User: How does this starting nanobody sit on its target, a DUF1652 domain-containing protein from Pseudomonas?

Target: MISSLELRHIVETAFLPMRCVCAIAPNGSMTVQIFDQDTNREELTVTGIDVSGLVSARSIAALVMELKEDMRIRRLAPGRQERAFKG

Starting nanobody: QLQLVESGGGLVQAGGSLRLSCTASGSMGYAGWFRQGPGKEREFVAVISPLFGLTYYVDSVKGRFTISRDNAKNTLYLQMNSLKSEDTAVYYCAAFDADDREFAYWGKGTRVTVSS

In silico complex, binder last:
Amino acid sequence: MISSLELRHIVETAFLPMRCVCAIAPNGSMTVQIFDQDTNREELTVTGIDVSGLVSARSIAALVMELKEDMRIRRLAPGRQERAFKG
Amino acid sequence: QLQLVESGGGLVQAGGSLRLSCTASGSMGYAGWFRQGPGKEREFVAVISPLFGLTYYVDSVKGRFTISRDNAKNTLYLQMNSLKSEDTAVYYCAAFDADDREFAYWGKGTRVTVSS
């Protein structure tokens, strides 16, 4: 139904103006990389996404929403030295 | 209110393995593991997303720990391999509250001790 090209286009455009690189391997495993528009710093890299269930606009939107929330949650889970944001 | 109960903690030799489980009283959104070592602040260990299983780990456990979930059983797992003394801590299961935008639900913790 939806092609790999269409799926990649939908996901990549959903993150504009951030640069999003979406790659789908022949085995149906997708990798999504998202970079900050100004610094080009890597904001998110997720591998191993099973695309077999991504057959509708609703399912693709669910993935996009989960990726966006994932970026936010990773900012709450400190694993690197960053400037502390304290109110 | 969502209730979380951890199990599987114990004493293990360095280099060994241990699997933690967390059973929830209902469905979880984003869920993860945190730990608090002796005299230290609670720190993030791992988180997994509810629909697509997207995972994220603190750098010190990457390649050694694996988070997973079984949504049908409302259960979260942490497989810990190649354990080090630095992994000694109380491990807490936590679930994210999307409305409050924070990890608002916590278990009582399960103790993991790694002997040298």
């Amino acid at each position: 139904m939806i092609s790999s090209l269409e799926l990649r286009h939908i996901v990549e455009t959903a993150f504009l103006p951030m640069r999003c690189v979406c790659a789908i391997a022949p085995n149906g495993s997708m990798t999504v990389q998202i970079f900050d528009q100004d610094t080009n710093r890597e904001e998110l890299t997720v591998t191993g996404i099973d695309v077999s269930g991504l057959v509708s606009a609703r399912s693709i939107a669910a993935l996009v929403m989960e990726l966006k929330e994932d970026m936010r949650i990773r900012r709450l889970a400190p694993g690197r030295q960053e400037r502390a944001f304290k109110g | 209110q969502l209730q979380l109960v951890e199990s599987g903690g114990g004493l293990v030799q360095a280099g060994g393995s241990l699997r933690l489980s967390c059973t929830a009283s209902g469905s979880m959104g984003y869920a993860g593991w945190f730990r608090q070592g002796p005299g230290k602040e609670r720190e993030f260990v791992a988180v997994i997303s509810p629909l697509f299983g997207l995972t994220y780990y603190v750098d010190s456990v990457k390649g050694r720990f694996t988070i997973s979930r079984d949504n049908a059983k409302n259960t979260l797992y942490l497989q810990m391999n190649s354990l080090k003394s630095e992994d000694t801590a109380v491990y807490y299961c936590a679930a994210f509250d999307a409305d409050d935008r924070e990890f608002a639900y916590w278990g009582k913790g399960t103790r993991v001790t790694v002997s040298s």

Advisor: All structures and outcomes here are computed predictions, not assay measurements. Numbering is sequential along each chain, with no antibody scheme.

The nanobody lies along a target helix. Binder Phe52 and Leu54 cover a hydrophobic patch including target Leu63 and Leu67, while binder Ser49 and the nearby backbone hydrogen-bond to target Glu66. Farther along, binder Tyr30 and Phe96 meet target Ile73.

User: What do Phe96Trp and Arg101Ser do together?

Advisor: Phe96 touches target Ile73 and Leu76, and Arg101 lies against the like-charged target Arg72. The predicted effect is neutral, so the start remains the parent, the best design so far. Trp96 keeps those contacts and hydrogen-bonds to target Glu69, and Ser101 bonds to Arg72, without evident net benefit.

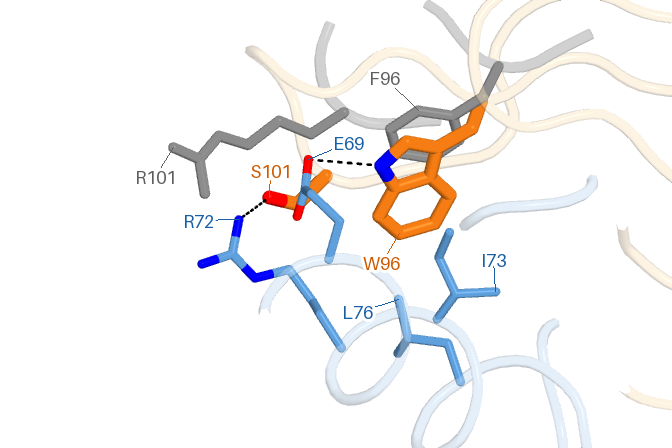
Phe96Trp and Arg101Ser by target Glu69, Arg72, Ile73 and Leu76, with old side chains gray, new ones orange and target residues blue. Here and below, any dashes link polar atoms that lie close in one sampled model; the discussion ignores those that don't recur across predictions.

User: And Gly53Asn with Phe103His?

Advisor: Gly53 grazes target Glu66, and Phe103 grazes target Ile73. The prediction is about level, and the parent stays. Asn53 finds no lasting partner, while the binder shifts and His103 meets target Gly87. A new salt bridge from binder Arg42 to target Glu82 may offset contacts lost elsewhere.

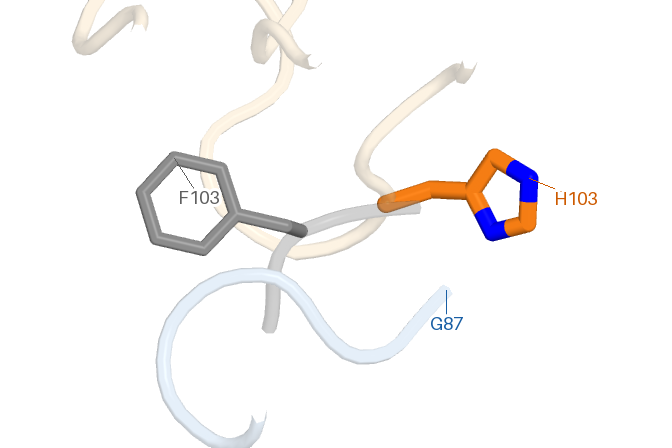
Phe103His by target Gly87, with the old binder overlaid on the new pose.

User: What about Pro50Met with Phe96Leu?

Advisor: Pro50 rests against target Glu66, and Phe96 against target Ile73 and Leu76. The calculation strongly disfavors this design. No reliable binding arrangement emerges, perhaps because proline's rigidity or the aromatic ring is missed.

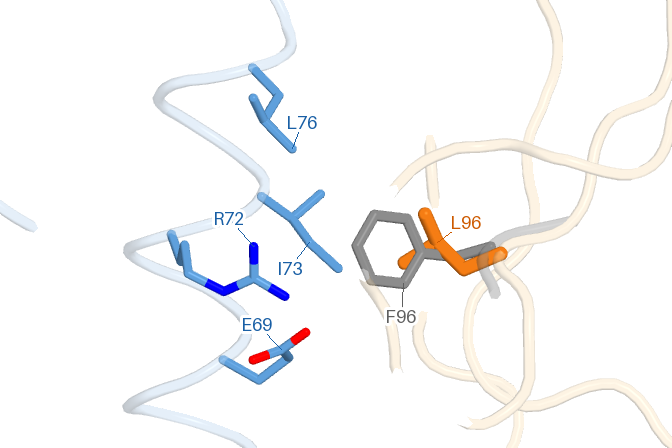
Phe96Leu, overlaid on the earlier pose, by target Glu69, Arg72, Ile73 and Leu76.

User: How do Val47Pro and Leu54Val fare?

Advisor: Val47 brushes target Ile73, while binder Leu54 contacts target Val46, Ile49, Leu67 and Asp70. The predicted effect is strongly negative, with no dependable placement. Proline may distort the binder's strand, or valine may be too short for the patch.

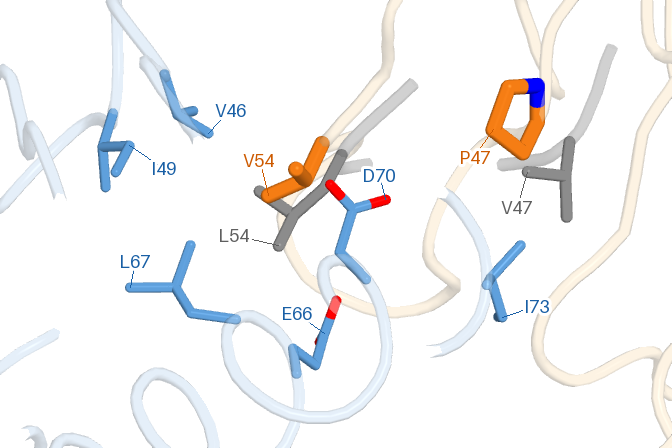
Leu54Val and Val47Pro by target Val46, Ile49, Leu67, Asp70 and Ile73.

User: What happens with Tyr30Ser and Asp100Arg?

Advisor: Tyr30 lies against target Glu69, Asp70 and Ile73 and hydrogen-bonds to the target backbone at Glu66 and Asp70. Asp100 has no stable contact. The predicted effect is positive, and this becomes the parent. Ser30 hydrogen-bonds to Glu69, which binder Phe96 now also touches. Arg100 stays unengaged, though its charge might suit the acidic surface.

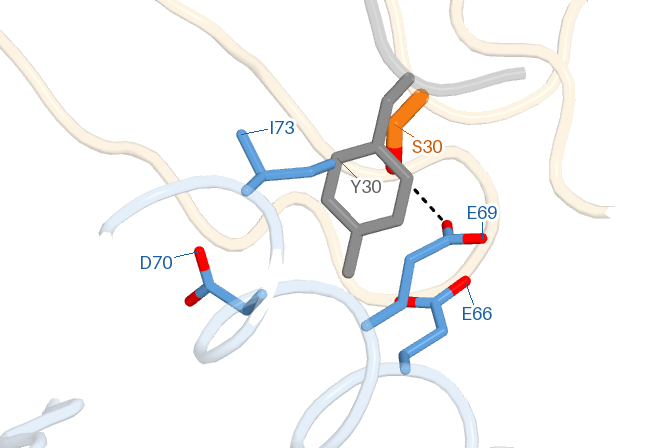
Tyr30Ser by target Glu66, Glu69, Asp70 and Ile73.

User: What does Ser30Tyr do on its own?

Advisor: It removes the serine bonded to target Glu69 while keeping Arg100. The calculation disfavors it. Tyrosine regains its old contacts, but the binder shifts and its Phe96 loses Glu69. Serine therefore matters in itself, probably because a small residue lets the binder settle better.

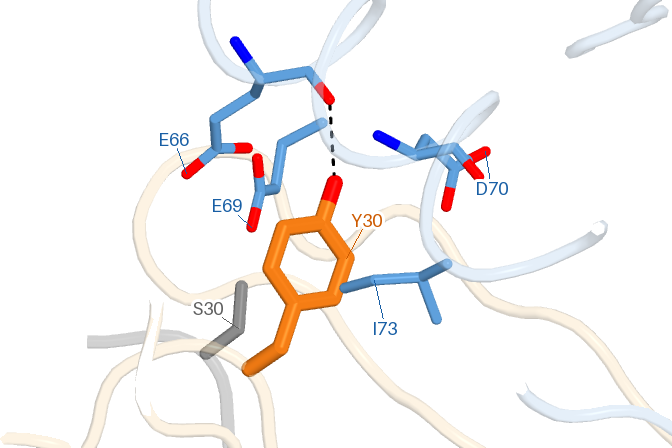
Ser30Tyr by target Glu66, Glu69, Asp70 and Ile73.

User: And Phe52Asp with Tyr56Asp?

Advisor: Phe52 nestles among target Leu54, Ala62, Leu63 and Glu66, and Tyr56 leans on target Arg74. The pair is heavily disfavored by the calculation, which finds no convincing complex. A carboxylate beside hydrophobic residues and Glu66 is probably costly, though either substitution could be responsible.

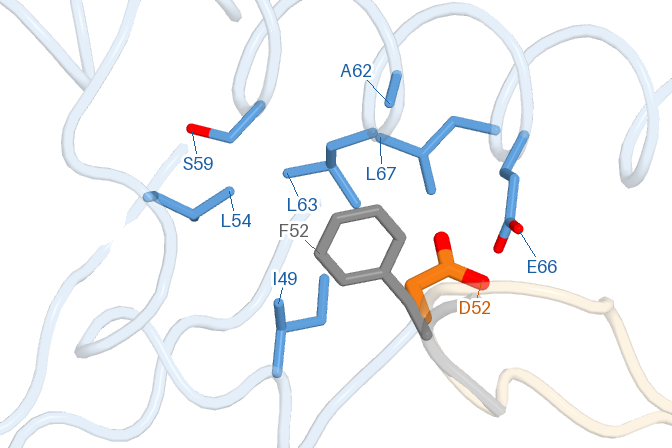
Phe52Asp, overlaid on the earlier pose, by target Leu54, Ala62, Leu63 and Glu66.

User: What about Phe52Leu with Arg101Tyr?

Advisor: Phe52 occupies that same patch, and Arg101 adjoins target Arg72. Here the predicted effect is negative. Tyr101 still touches Arg72. In a shifted complex, Leu52 gains target Ile49 and Leu67 but loses target Leu54 and Ala62, and binder Leu54 loses Leu67. Leucine may fill the patch less well than a ring.

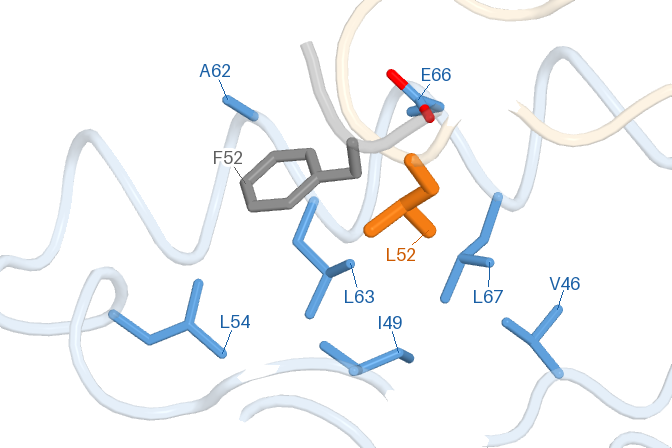
Phe52Leu by target Ile49, Leu54, Ala62, Leu63, Glu66 and Leu67.

User: And Phe52Gly with Arg101Tyr?

Advisor: The same contacts with the target's patch and Arg72 are at stake. This design is strongly disfavored by the calculation and cannot be placed reliably. Since the previous design also has Tyr101, the further drop points to the missing side chain at 52.

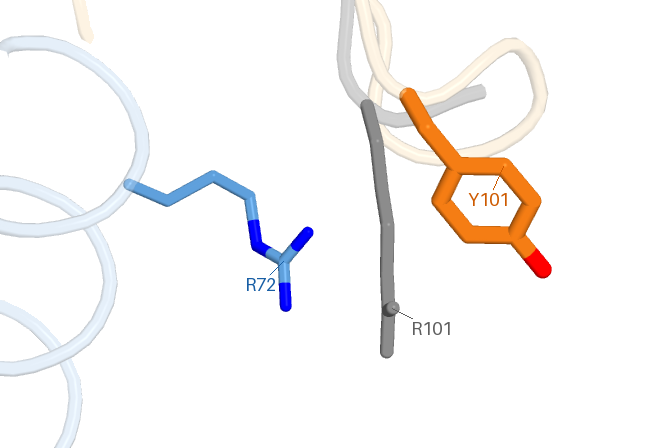
Arg101Tyr, overlaid on the earlier pose, by target Arg72.

User: How about Phe52Ile with Phe96Ile?

Advisor: Phe52 covers the patch around target Leu63, and Phe96 spans target Glu69, Ile73 and Leu76. A large negative effect is predicted, with no trustworthy arrangement. Isoleucine is hydrophobic too, so shape probably matters at one or both sites.

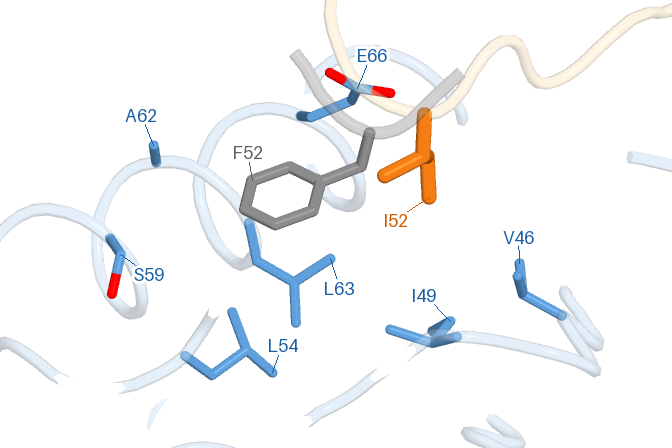
Phe52Ile by target Leu54, Ala62, Leu63 and Glu66.

User: What does Pro50Ser do?

Advisor: Pro50 sits against target Glu66. Even alone, the substitution has a strongly negative predicted effect and leaves the binder's position uncertain. Proline likely shapes the loop so that the backbone of binder Leu51 and Phe52 can hydrogen-bond to Glu66.

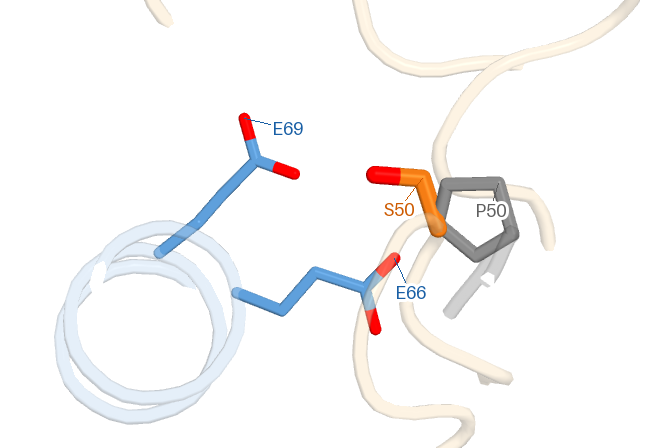
Pro50Ser, overlaid on the earlier pose, by target Glu66 and Glu69.

User: What about Phe96Tyr with Arg101Gly?

Advisor: Phe96 touches target Glu69, Ile73 and Leu76, and Arg101 is near target Arg72. The calculation favors this design, making it the parent. Tyr96 keeps the ring's contacts, and Gly101 just brushes Leu76. Relief of charge repulsion may help, but Ser101 also removes the charge and gives no gain alongside Trp96, so the cause stays unresolved.

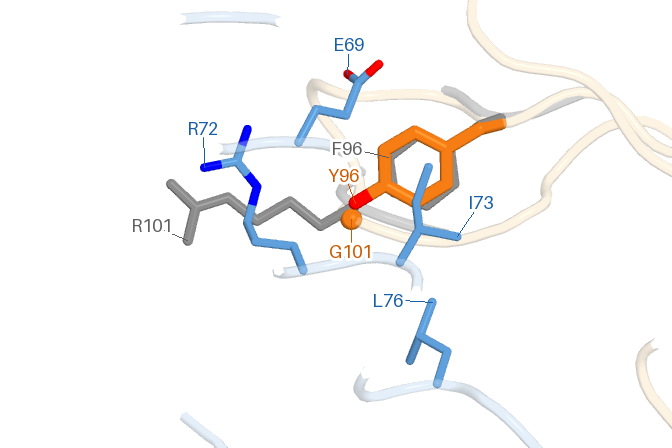
Phe96Tyr and Arg101Gly by target Glu69, Arg72, Ile73 and Leu76.

User: And Tyr96Arg?

Advisor: Tyr96 lies across target Glu69, Ile73 and Leu76. The predicted effect is sharply negative, and no credible complex forms. Arginine probably suits the hydrophobic surface poorly and brings positive charge near target Arg72.

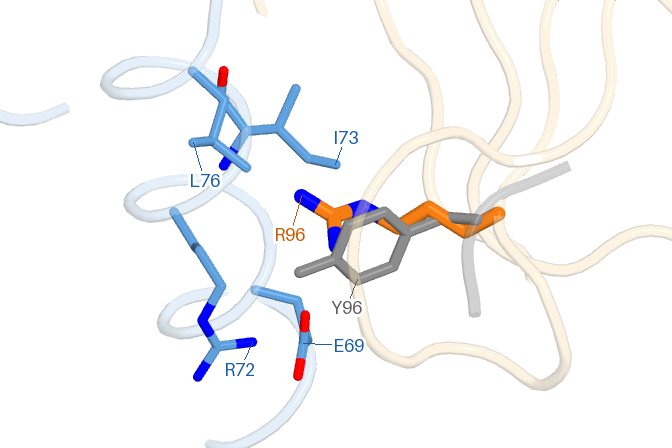
Tyr96Arg by target Glu69, Arg72, Ile73 and Leu76.

User: What happens with Phe103Asn?

Advisor: In this parent, Phe103 contacts target Ile73. The predicted effect is positive, and the substitution is carried forward. Asn103 has no lasting contact, but the binder shifts, and its Ser30 trades its earlier hydrogen bond for backbone-mediated ones with target Glu69 and Asp70. Removing the ring seems to permit better seating.

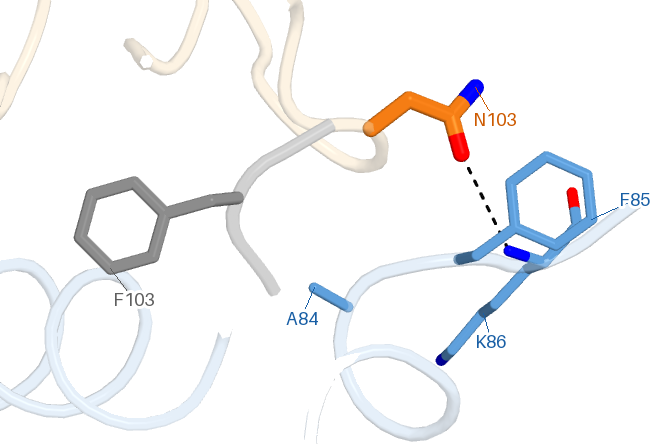
Phe103Asn by target Ala84, Phe85 and Lys86, with the old binder overlaid on the new pose.

User: How does Glu102Asp fare?

Advisor: Glu102 only skims target Arg72. The prediction is essentially unchanged, so the parent stays. Asp102 skims it too, suggesting that side-chain length matters little at this edge.

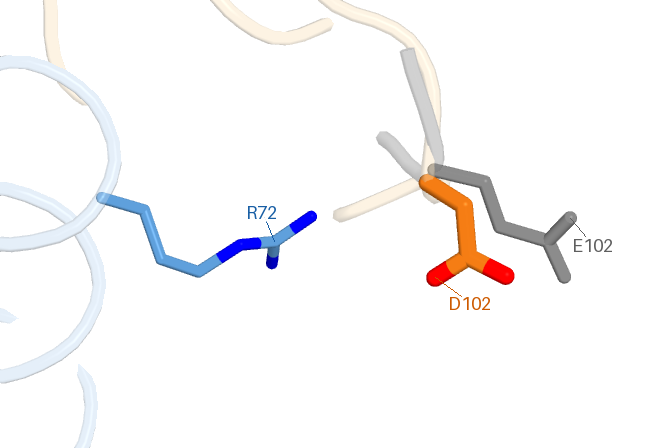
Glu102Asp by target Arg72.

User: And Asn103Tyr?

Advisor: Asn103 has no regular target partner. The calculation strongly disfavors the substitution. Tyr103 reaches target Ile73, the binder moves, and its Ser30 loses the newly gained bonds to target Glu69 and Asp70. A large ring here again appears to compete with the seating around Ser30.

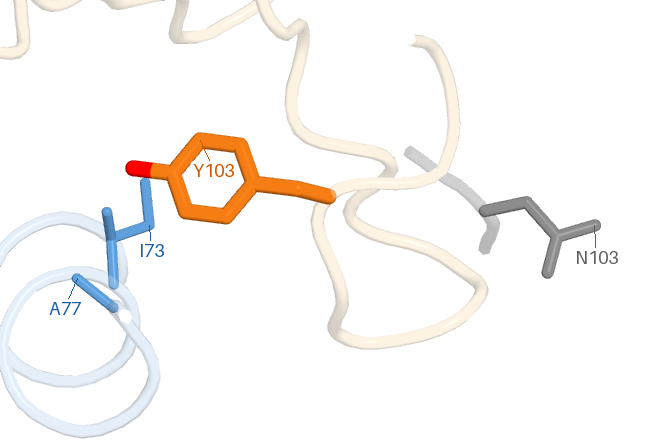
Asn103Tyr by target Ile73 and Ala77, with the old binder overlaid on the new pose.

User: What about Ser30Arg with Asn103Phe?

Advisor: Ser30 hydrogen-bonds to target Glu69 and Asp70, while Asn103 is free. The predicted effect is large and negative. Arg30 forms a salt bridge with Asp70 and Phe103 grazes target Ile73, but the binder shifts and its Phe34 loses target Ile73, Leu76 and Ala77. Added bulk at either site plausibly outweighs the charge pairing.

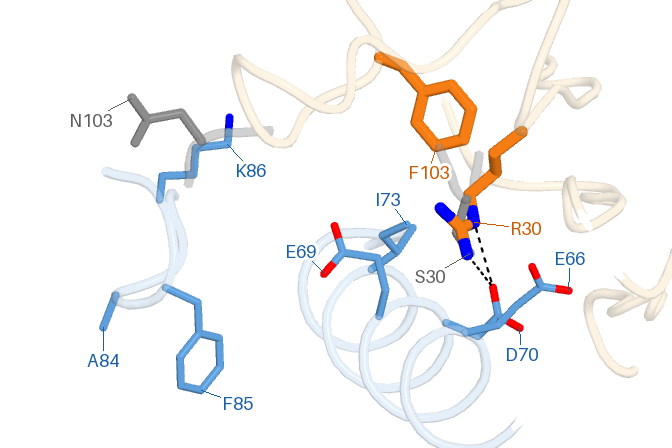
Ser30Arg and Asn103Phe by target Glu69, Asp70, Ile73 and Phe85.

User: What does Ser49His do?

Advisor: Ser49 hydrogen-bonds to target Glu66 and, through its backbone, to target Asp70. Histidine is strongly disfavored by the calculation, with no reliable placement. Its ring probably crowds this closely fitted polar site.

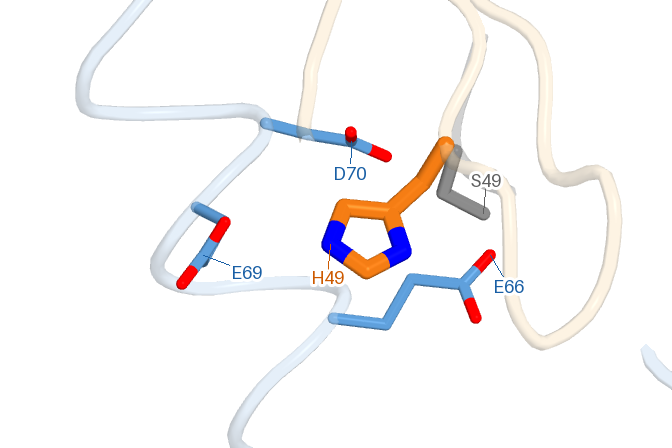
Ser49His by target Glu66, Glu69 and Asp70.

User: Which design comes out best overall?

Advisor: The one carrying Tyr30Ser, Phe96Tyr, Asp100Arg, Arg101Gly and Phe103Asn. The calculation favors it strongly over the start and models its interface confidently.

Final nanobody: QLQLVESGGGLVQAGGSLRLSCTASGSMGSAGWFRQGPGKEREFVAVISPLFGLTYYVDSVKGRFTISRDNAKNTLYLQMNSLKSEDTAVYYCAAYDADRGENAYWGKGTRVTVSS

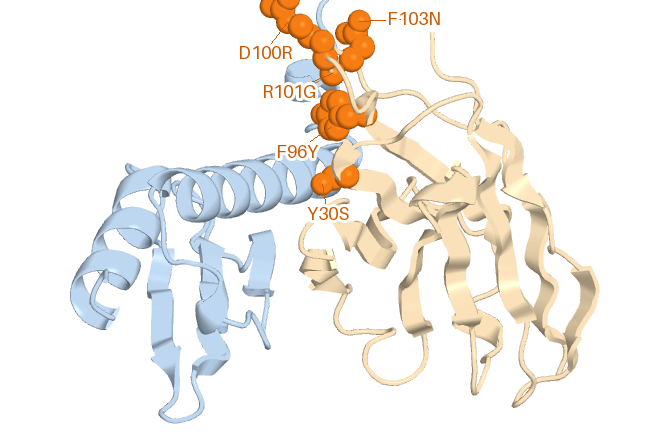
The whole final complex, with the target pale blue, the binder pale orange and side chains differing from the start as orange spheres.

User: So what does this target want from a binder?

Advisor: The predictions favor hydrophobic cover on both sides of the helix's acidic stretch. On one side, binder Phe52 and Leu54 fill the patch around target Leu63 and Leu67. On the other, binder Phe34 and an aromatic residue at 96 meet target Ile73. Between them, binder Ser49, Pro50 and the adjoining backbone hold target Glu66, while a small polar Ser30 engages target Glu69 and Asp70. Binder Tyr56 lies along target Glu42 to Thr45.

Asparagine is favored at binder position 103, as is Gly101 when paired with Tyr96. The predictions argue against bulk at 30 or 49, large rings at 103, replacing Pro50, stripping the side chain from 52, and arginine at 96. An extra contact is not favored when it appears to unseat the rest of the interface.